A helical minibinder against a teichoic acid biosynthesis protein

The starting design is a 93-residue minibinder that lays its first and third helices against a teichoic acid biosynthesis protein from Agathobacter.

Starting design: GFSNLASMSFRQIYRVMKQVVEQAERRGEDAEEALKELIREYLRQRRRASDDDDDDDDQENKARRVLAFFRLMLLFLRERRGRRRGRRRRRRS

Target: MIKELHIGELQLNNNTVRESIQLVERAIADQGFVAMEEITMHTLFAAEEDEKVADGIQMLDHTVIADNAILQAVNQGSMQRKFEIEDHTFFYELMKRLERNGKRLFLLGESKEKIAERVQLILAKFPKIQIAGTGALEDCIGTDEALVNHINSLSPDAIICLLPSPSQEIFLLEHKEKISANFWYGMGEIDPSEGKPGLMKRLSKWRQRRALEKLIWAK

Folding the sequences together gives this model.
Amino acid sequence: MIKELHIGELQLNNNTVRESIQLVERAIADQGFVAMEEITMHTLFAAEEDEKVADGIQMLDHTVIADNAILQAVNQGSMQRKFEIEDHTFFYELMKRLERNGKRLFLLGESKEKIAERVQLILAKFPKIQIAGTGALEDCIGTDEALVNHINSLSPDAIICLLPSPSQEIFLLEHKEKISANFWYGMGEIDPSEGKPGLMKRLSKWRQRRALEKLIWAK
Amino acid sequence: GFSNLASMSFRQIYRVMKQVVEQAERRGEDAEEALKELIREYLRQRRRASDDDDDDDDQENKARRVLAFFRLMLLFLRERRGRRRGRRRRRRS
Repeated sequence: MIKELHIGELQLNNNTVRESIQLVERAIADQGFVAMEEITMHTLFAAEEDEKVADGIQMLDHTVIADNAILQAVNQGSMQRKFEIEDHTFFYELMKRLERNGKRLFLLGESKEKIAERVQLILAKFPKIQIAGTGALEDCIGTDEALVNHINSLSPDAIICLLPSPSQEIFLLEHKEKISANFWYGMGEIDPSEGKPGLMKRLSKWRQRRALEKLIWAK
Repeated sequence: GFSNLASMSFRQIYRVMKQVVEQAERRGEDAEEALKELIREYLRQRRRASDDDDDDDDQENKARRVLAFFRLMLLFLRERRGRRRGRRRRRRS
């Protein structure tokens, strides 16, 4: 298994969920700052469209590959990784560790609605998780410094970022030095409930394809 | 058409890939085949450059990055073609 993949402007970690969770467990124990992001096809194309996205990804301590197509493109696919990606196993294992260790989470997203949906998903499965606060970019006027100050006033252990690329990477690039937290997890627009078959999965795939088309062929 | 693909940065090659796909689609041509022809030309130009120098880890890494992205874009284009073939009736849009 090749552990480092080179795709476009990016170098990505090629790890199983178990291997990625070992990094999380070390980060929890060491109390340092660790930045991780799930990498989709949208992420890869965003990095080519905007060098700030590529720069932000270079600042990460770890990348978690979140589309099986990425692994297929470099002949590194496996049934284990395919199922881990489809089932969102990294997200659920991460939340389990954050709950077990009593970590305080801050959810950062585009809108109050998207944040509320993610909070409901998390609390339904992990009722002991502590949500220290939330913050939406839609509430910012002019600059996102107020959002950084809000995060720091709460001193969360972990920031769960729901912003899409490029906003996700740009926020980290611009504010990493000022953020008072121990862990950054960028999941973008990944919806962990999408592992279910049926209409919801088809609608989600359609939205993902439309977003990627707009990113590549922008009007 | 492009005479120095092997000397371009990846970001420049990516932009060429986009142009090739856009032009083929605008002309009603096969975008997947146009993209395959572009990467064949890249590999041809790369072989000529390699004959002049020793192995260069940077050039091998660049080629690997280019081919990986080529396959990603092909997978995306093939999915679009599969959807159009699955709808036998003409779309009016």

On binder helix 1, Phe10, Arg11, Tyr14 and Lys18 face an acidic patch formed by target Glu9, Glu48 and Glu49. On helix 3, Phe69 and Leu72 cover a hydrophobic surface that includes target Ile7, Met41, Leu44 and Phe45, while Glu79 and Arg80 pair with target Arg209 and Glu213. All structures and changes in binding described here come from computation, not experiment.

The first design changes Lys18 to Arg and Arg83 to Ala. Lys18 forms a salt bridge with target Glu49, rests against target Ile216 and hydrogen-bonds to its backbone, while Arg83 only grazes target Trp206. Predicted affinity falls. Arg18 keeps the salt bridge and packing but loses the backbone bond. That may matter, although either mutation could be responsible. The starting design remains the incumbent, the best so far and the parent of the next design.

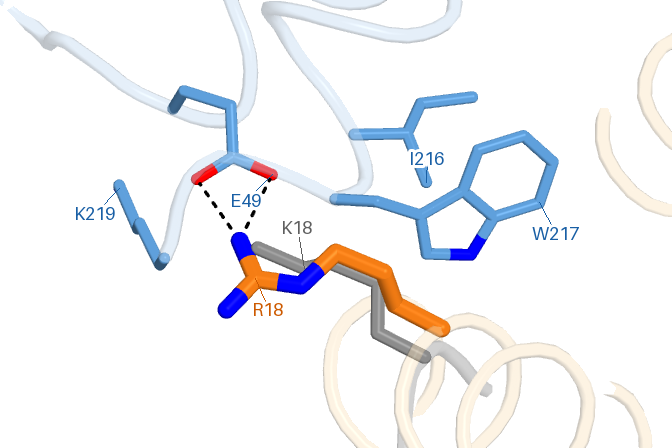
Lys18 to Arg near target Glu49 and Ile216, with the old side chain gray, the new one orange and target residues blue. Dashes in these pictures mark polar contacts in a single prediction; the text goes by what most predictions agree on, which may be fewer bonds.

Next, Phe76, which lies against target Leu212 and Glu213, becomes His. Predicted binding is essentially unchanged, and the incumbent stays. His76 retains both neighbors and adds a hydrogen bond to Glu213, which perhaps just compensates for a less hydrophobic ring.

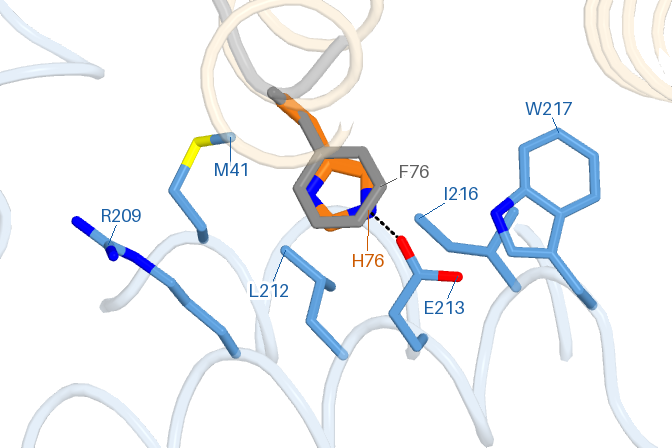
Phe76 to His among target Met41, Leu212 and Glu213.

Another design pairs Phe76 to Gln with Glu79 to Lys, replacing the ring beside target Leu212 and the acid paired with target Arg209. It is predicted to bind far worse. No reliable binding arrangement emerges. Lost aromatic packing and repulsion between Lys79 and target Arg209 are both plausible causes.

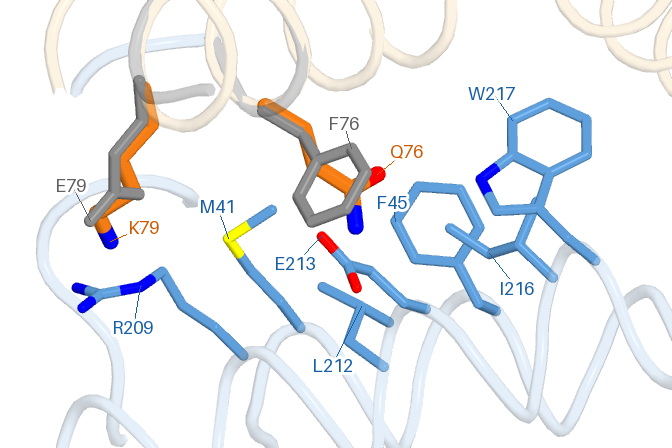
Phe76 to Gln and Glu79 to Lys, overlaid on the incumbent's pose near target Arg209, Leu212 and Glu213.

Ala68 to Leu and Leu75 to Lys alter residues that touch target Ile7 and Ala69, respectively. This design comes out far behind in the prediction. Leu68 additionally reaches target Ala73 and Val74, and Lys75 still meets target Ala69, but binder Phe10 and Arg11 lose some contacts. Extra bulk may shift the binder, or the new charge may suit its nonpolar neighbor poorly.

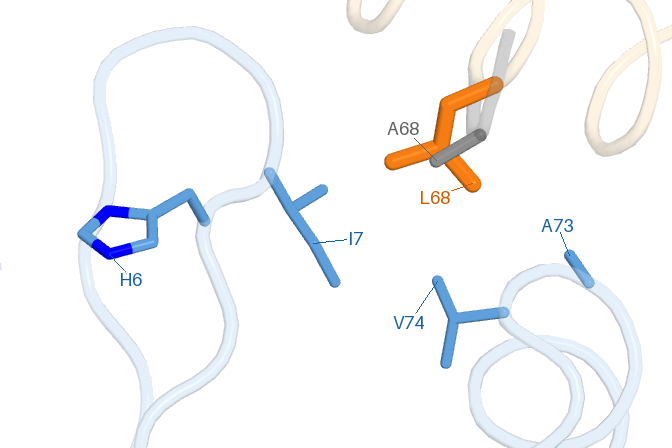
Ala68 to Leu beside target Ile7, Ala73 and Val74.

Arg11 to Phe replaces a residue that leans on target Glu48 and hydrogen-bonds to the backbone of target Ala47 and Glu48. The predicted effect is strongly negative, and the binder cannot be placed with confidence. A phenyl ring has no donor for backbone carbonyls, which probably explains the loss.

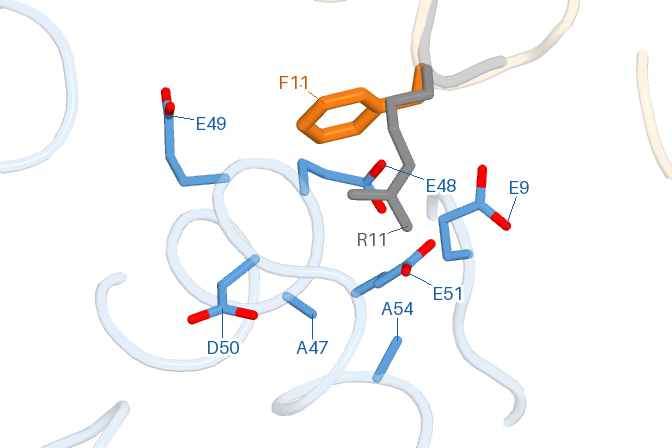
Arg11 to Phe, overlaid on the incumbent's pose near target Ala47 and Glu48.

The same backbone-binding Arg11 then becomes Tyr. Predicted affinity falls sharply, again without a dependable model of the complex. Tyrosine can donate a hydrogen bond, but its hydroxyl apparently cannot stand in for a flexible, positively charged side chain in these acidic surroundings.

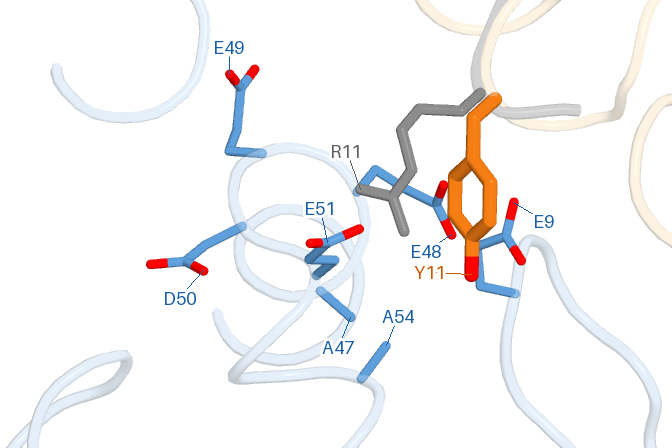
Arg11 to Tyr, overlaid on the incumbent's pose near target Glu9, Ala47 and Glu48.

Arg80 to His comes with Arg83 to Lys. Arg80 forms a salt bridge with target Glu213, and Arg83 brushes target Trp206. The design is predicted to bind worse. His80 hydrogen-bonds to Glu213, while Lys83 just reaches target Arg209. Losing the charge pair is the likelier cause, though the mutations are not tested separately.

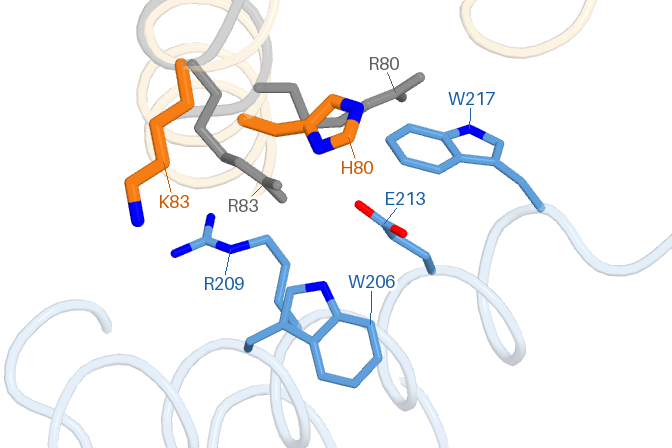
Arg80 to His and Arg83 to Lys near target Trp206, Arg209 and Glu213.

The following design changes Phe76 to Glu and Gly86 to Arg. Phe76 contacts target Leu212 and Glu213, whereas Gly86 has no regular partner. The predicted effect is large and negative. Glu76 leaves those neighbors for target Phe45, and Arg86 finds no lasting contact. An acid at position 76 may be unwelcome beside both hydrophobic side chains and target Glu213.

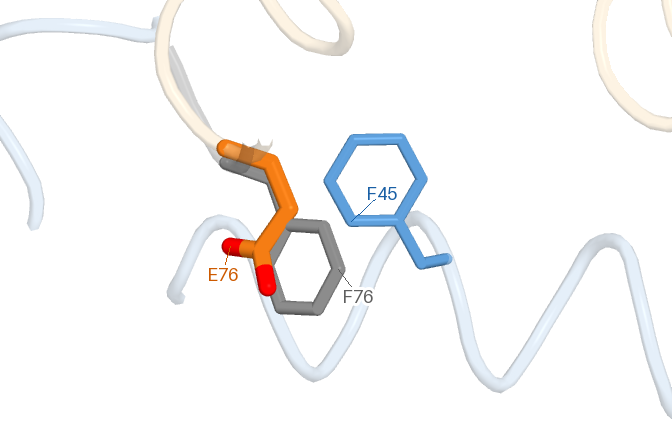
Phe76 to Glu beside target Phe45, with the incumbent overlaid on the new pose.

Phe10 to Asn is combined with Lys18 to Val. Phe10 covers target Gly8, Glu9 and Glu48, and Lys18 links target Glu49 and Ile216. The pair comes out far behind in the prediction, with no trustworthy placement. Valine cannot form the salt bridge and asparagine offers little nonpolar surface, so either could contribute.

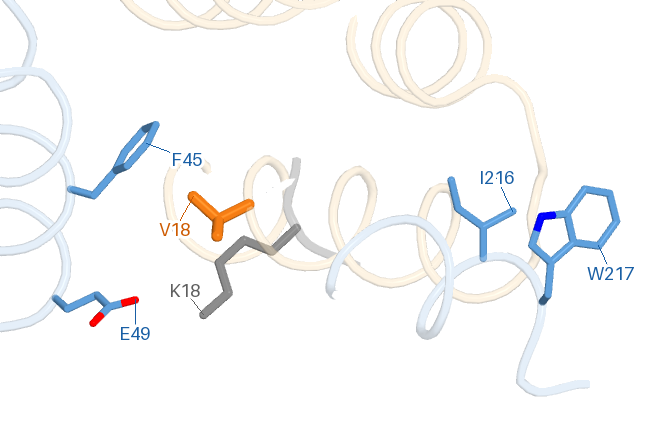
Lys18 to Val near target Phe45, Glu49 and Ile216.

Leu75 to Ile reshapes a side chain that rests on target Ala69. Predicted affinity rises. Ile75 lies against target Gln72 and Ala73, while binder Leu72 gains contact with target Phe45 and binder Phe76 with target Arg209. Branching closer to the backbone seems to improve the fit while keeping the position hydrophobic. This design becomes the incumbent.

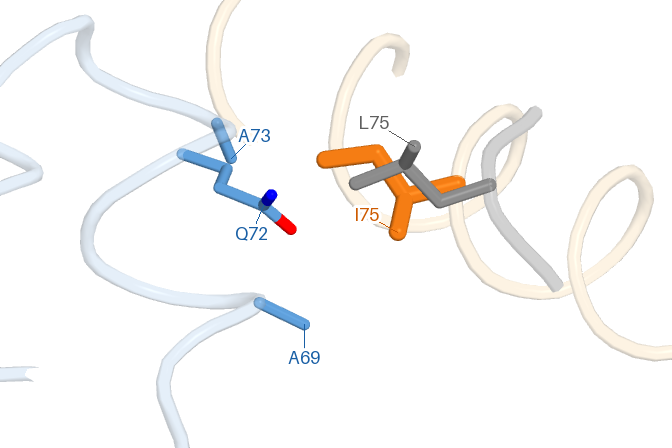
Leu75 to Ile beside target Ala69, Gln72 and Ala73.

With Ile75 in place, Phe10 to Ile is joined by Lys18 to Arg. The old ring touches target Gly8, Glu9 and Glu48, and the lysine engages target Glu49 and Ile216. The design is predicted to bind better, and both mutations are carried forward. Ile10 keeps Gly8 and Glu9, Arg18 keeps only the Glu49 salt bridge, and binder Arg11 gains a backbone hydrogen bond to target Glu9. The smaller residue may let helix 1 settle against that loop. Arg18 also appeared in a design that fell behind, but neither mutation is isolated, so neither can take the credit.

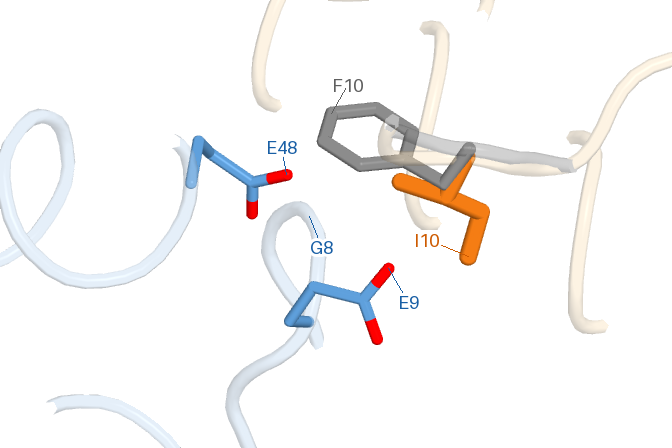
Phe10 to Ile beside target Gly8, Glu9 and Glu48.

Ile10 to Asn and Arg71 to Trp follow. Ile10 sits on target Gly8 and Glu9, while Arg71 touches target Ala73 and hydrogen-bonds to its backbone. Predicted affinity falls steeply, and the binder's position becomes uncertain. Both designs containing Asn10 fare badly, which suggests a need for nonpolar packing there, but replacing Arg71 with a bulky ring could also be responsible.

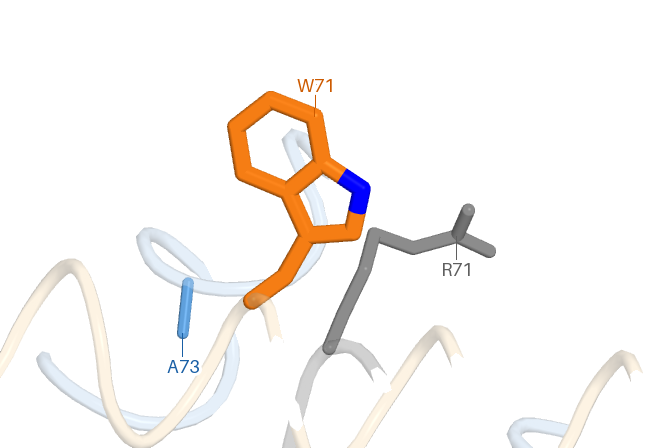
Arg71 to Trp beside target Ala73.

Tyr14 to Phe removes a hydroxyl that hydrogen-bonds to target Glu49, from a ring nestled against target Phe45, Glu48 and Glu49. The design is predicted to bind far worse. The ring keeps its neighbors, but the hydrogen bond disappears, as does the backbone bond from binder Arg11 to target Glu9. The hydroxyl probably helps hold helix 1 in position.

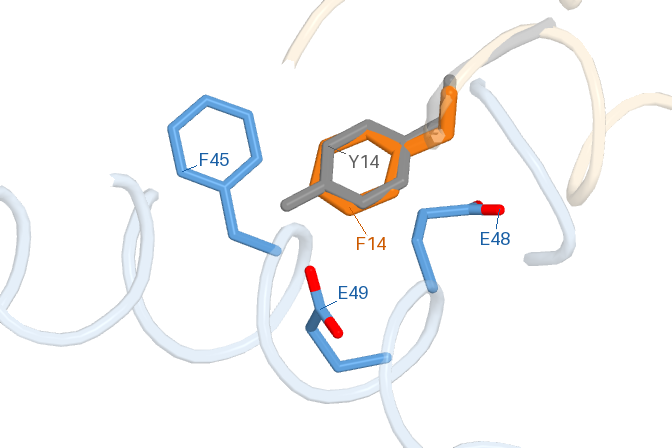
Tyr14 to Phe near target Phe45, Glu48 and Glu49, with the incumbent overlaid on the new pose.

Arg11 to Met alters a residue that now forms a salt bridge with target Glu9 and touches target Glu51, besides bonding to the target backbone at Ala47 and Glu48. The predicted effect is strongly negative, and no convincing complex results. Methionine is long and flexible but neutral, so this outcome, like those for Phe and Tyr, points to a need for arginine's charge and hydrogen-bond donors.

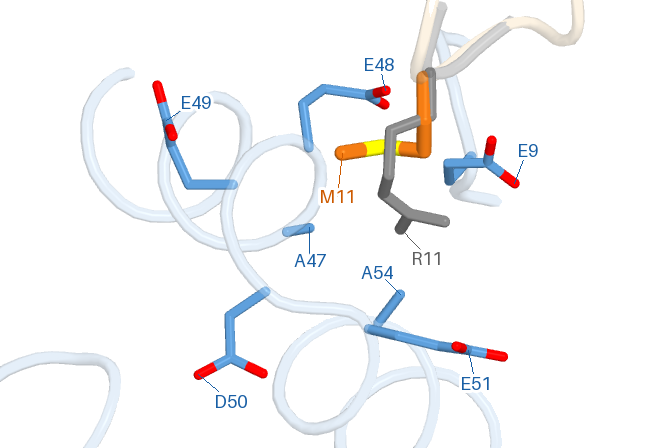
Arg11 to Met, overlaid on the incumbent's pose near target Glu9, Ala47, Glu48 and Glu51.

Phe76 to Tyr adds a hydroxyl to a ring that, in the incumbent, rests on target Met41. The prediction comes out about level, so Phe76 stays. Tyr76 keeps Met41, reaches target Leu212, Glu213, Ile216 and Trp217, and hydrogen-bonds to Trp217. The contacts do not explain why this broader footprint brings no clear gain.

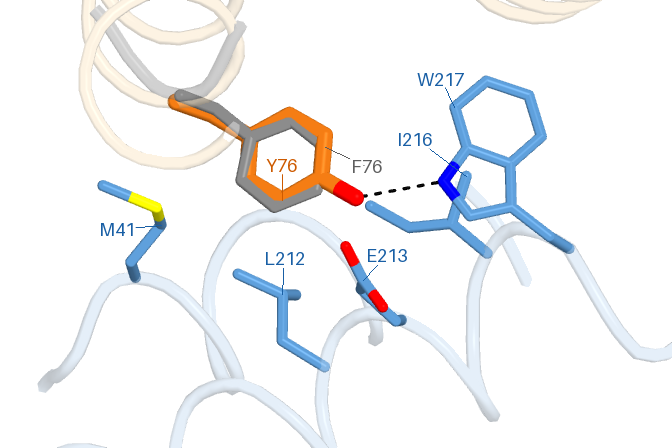
Phe76 to Tyr near target Met41, Leu212 and Trp217, with the incumbent overlaid on the new pose.

The best design overall carries Phe10 to Ile, Lys18 to Arg and Leu75 to Ile. It is predicted to bind far better than the starting design, and its interface is modelled with confidence.

Final design: GFSNLASMSIRQIYRVMRQVVEQAERRGEDAEEALKELIREYLRQRRRASDDDDDDDDQENKARRVLAFFRLMLIFLRERRGRRRGRRRRRRS

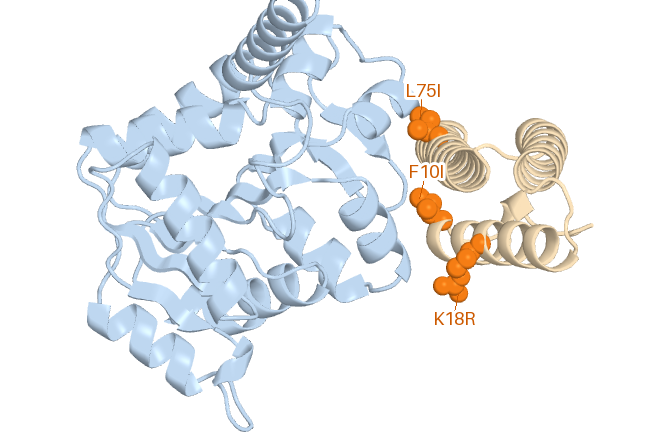
The final complex, with the target pale blue, the binder pale orange and the mutated side chains as orange spheres.

Against this target's acidic patch, the predictions favor positive charge and well-placed hydrogen-bond donors. The clearest cases are binder Arg11, which engages target Glu9 and the backbone at Ala47 and Glu48, and binder Tyr14, whose hydroxyl meets target Glu49. A nonpolar Ile10 and a basic Arg18 are favored as a pair.

On helix 3, the predictions favor hydrophobic packing with polar partners alongside: Ile at 75, an aromatic ring at 76 (Phe, His and Tyr are comparable), and probably the salt bridges of Glu79 and Arg80. Binder Arg65, Phe69, Leu72 and Met73 also carry the modelled interface, though none is varied. The changes to avoid are neutral replacements for Arg11 and loss of the Tyr14 hydroxyl. Paired mutations add weaker warnings against Asn at 10, Val at 18, extra bulk at 68 or 71, and charge at 75 or 76.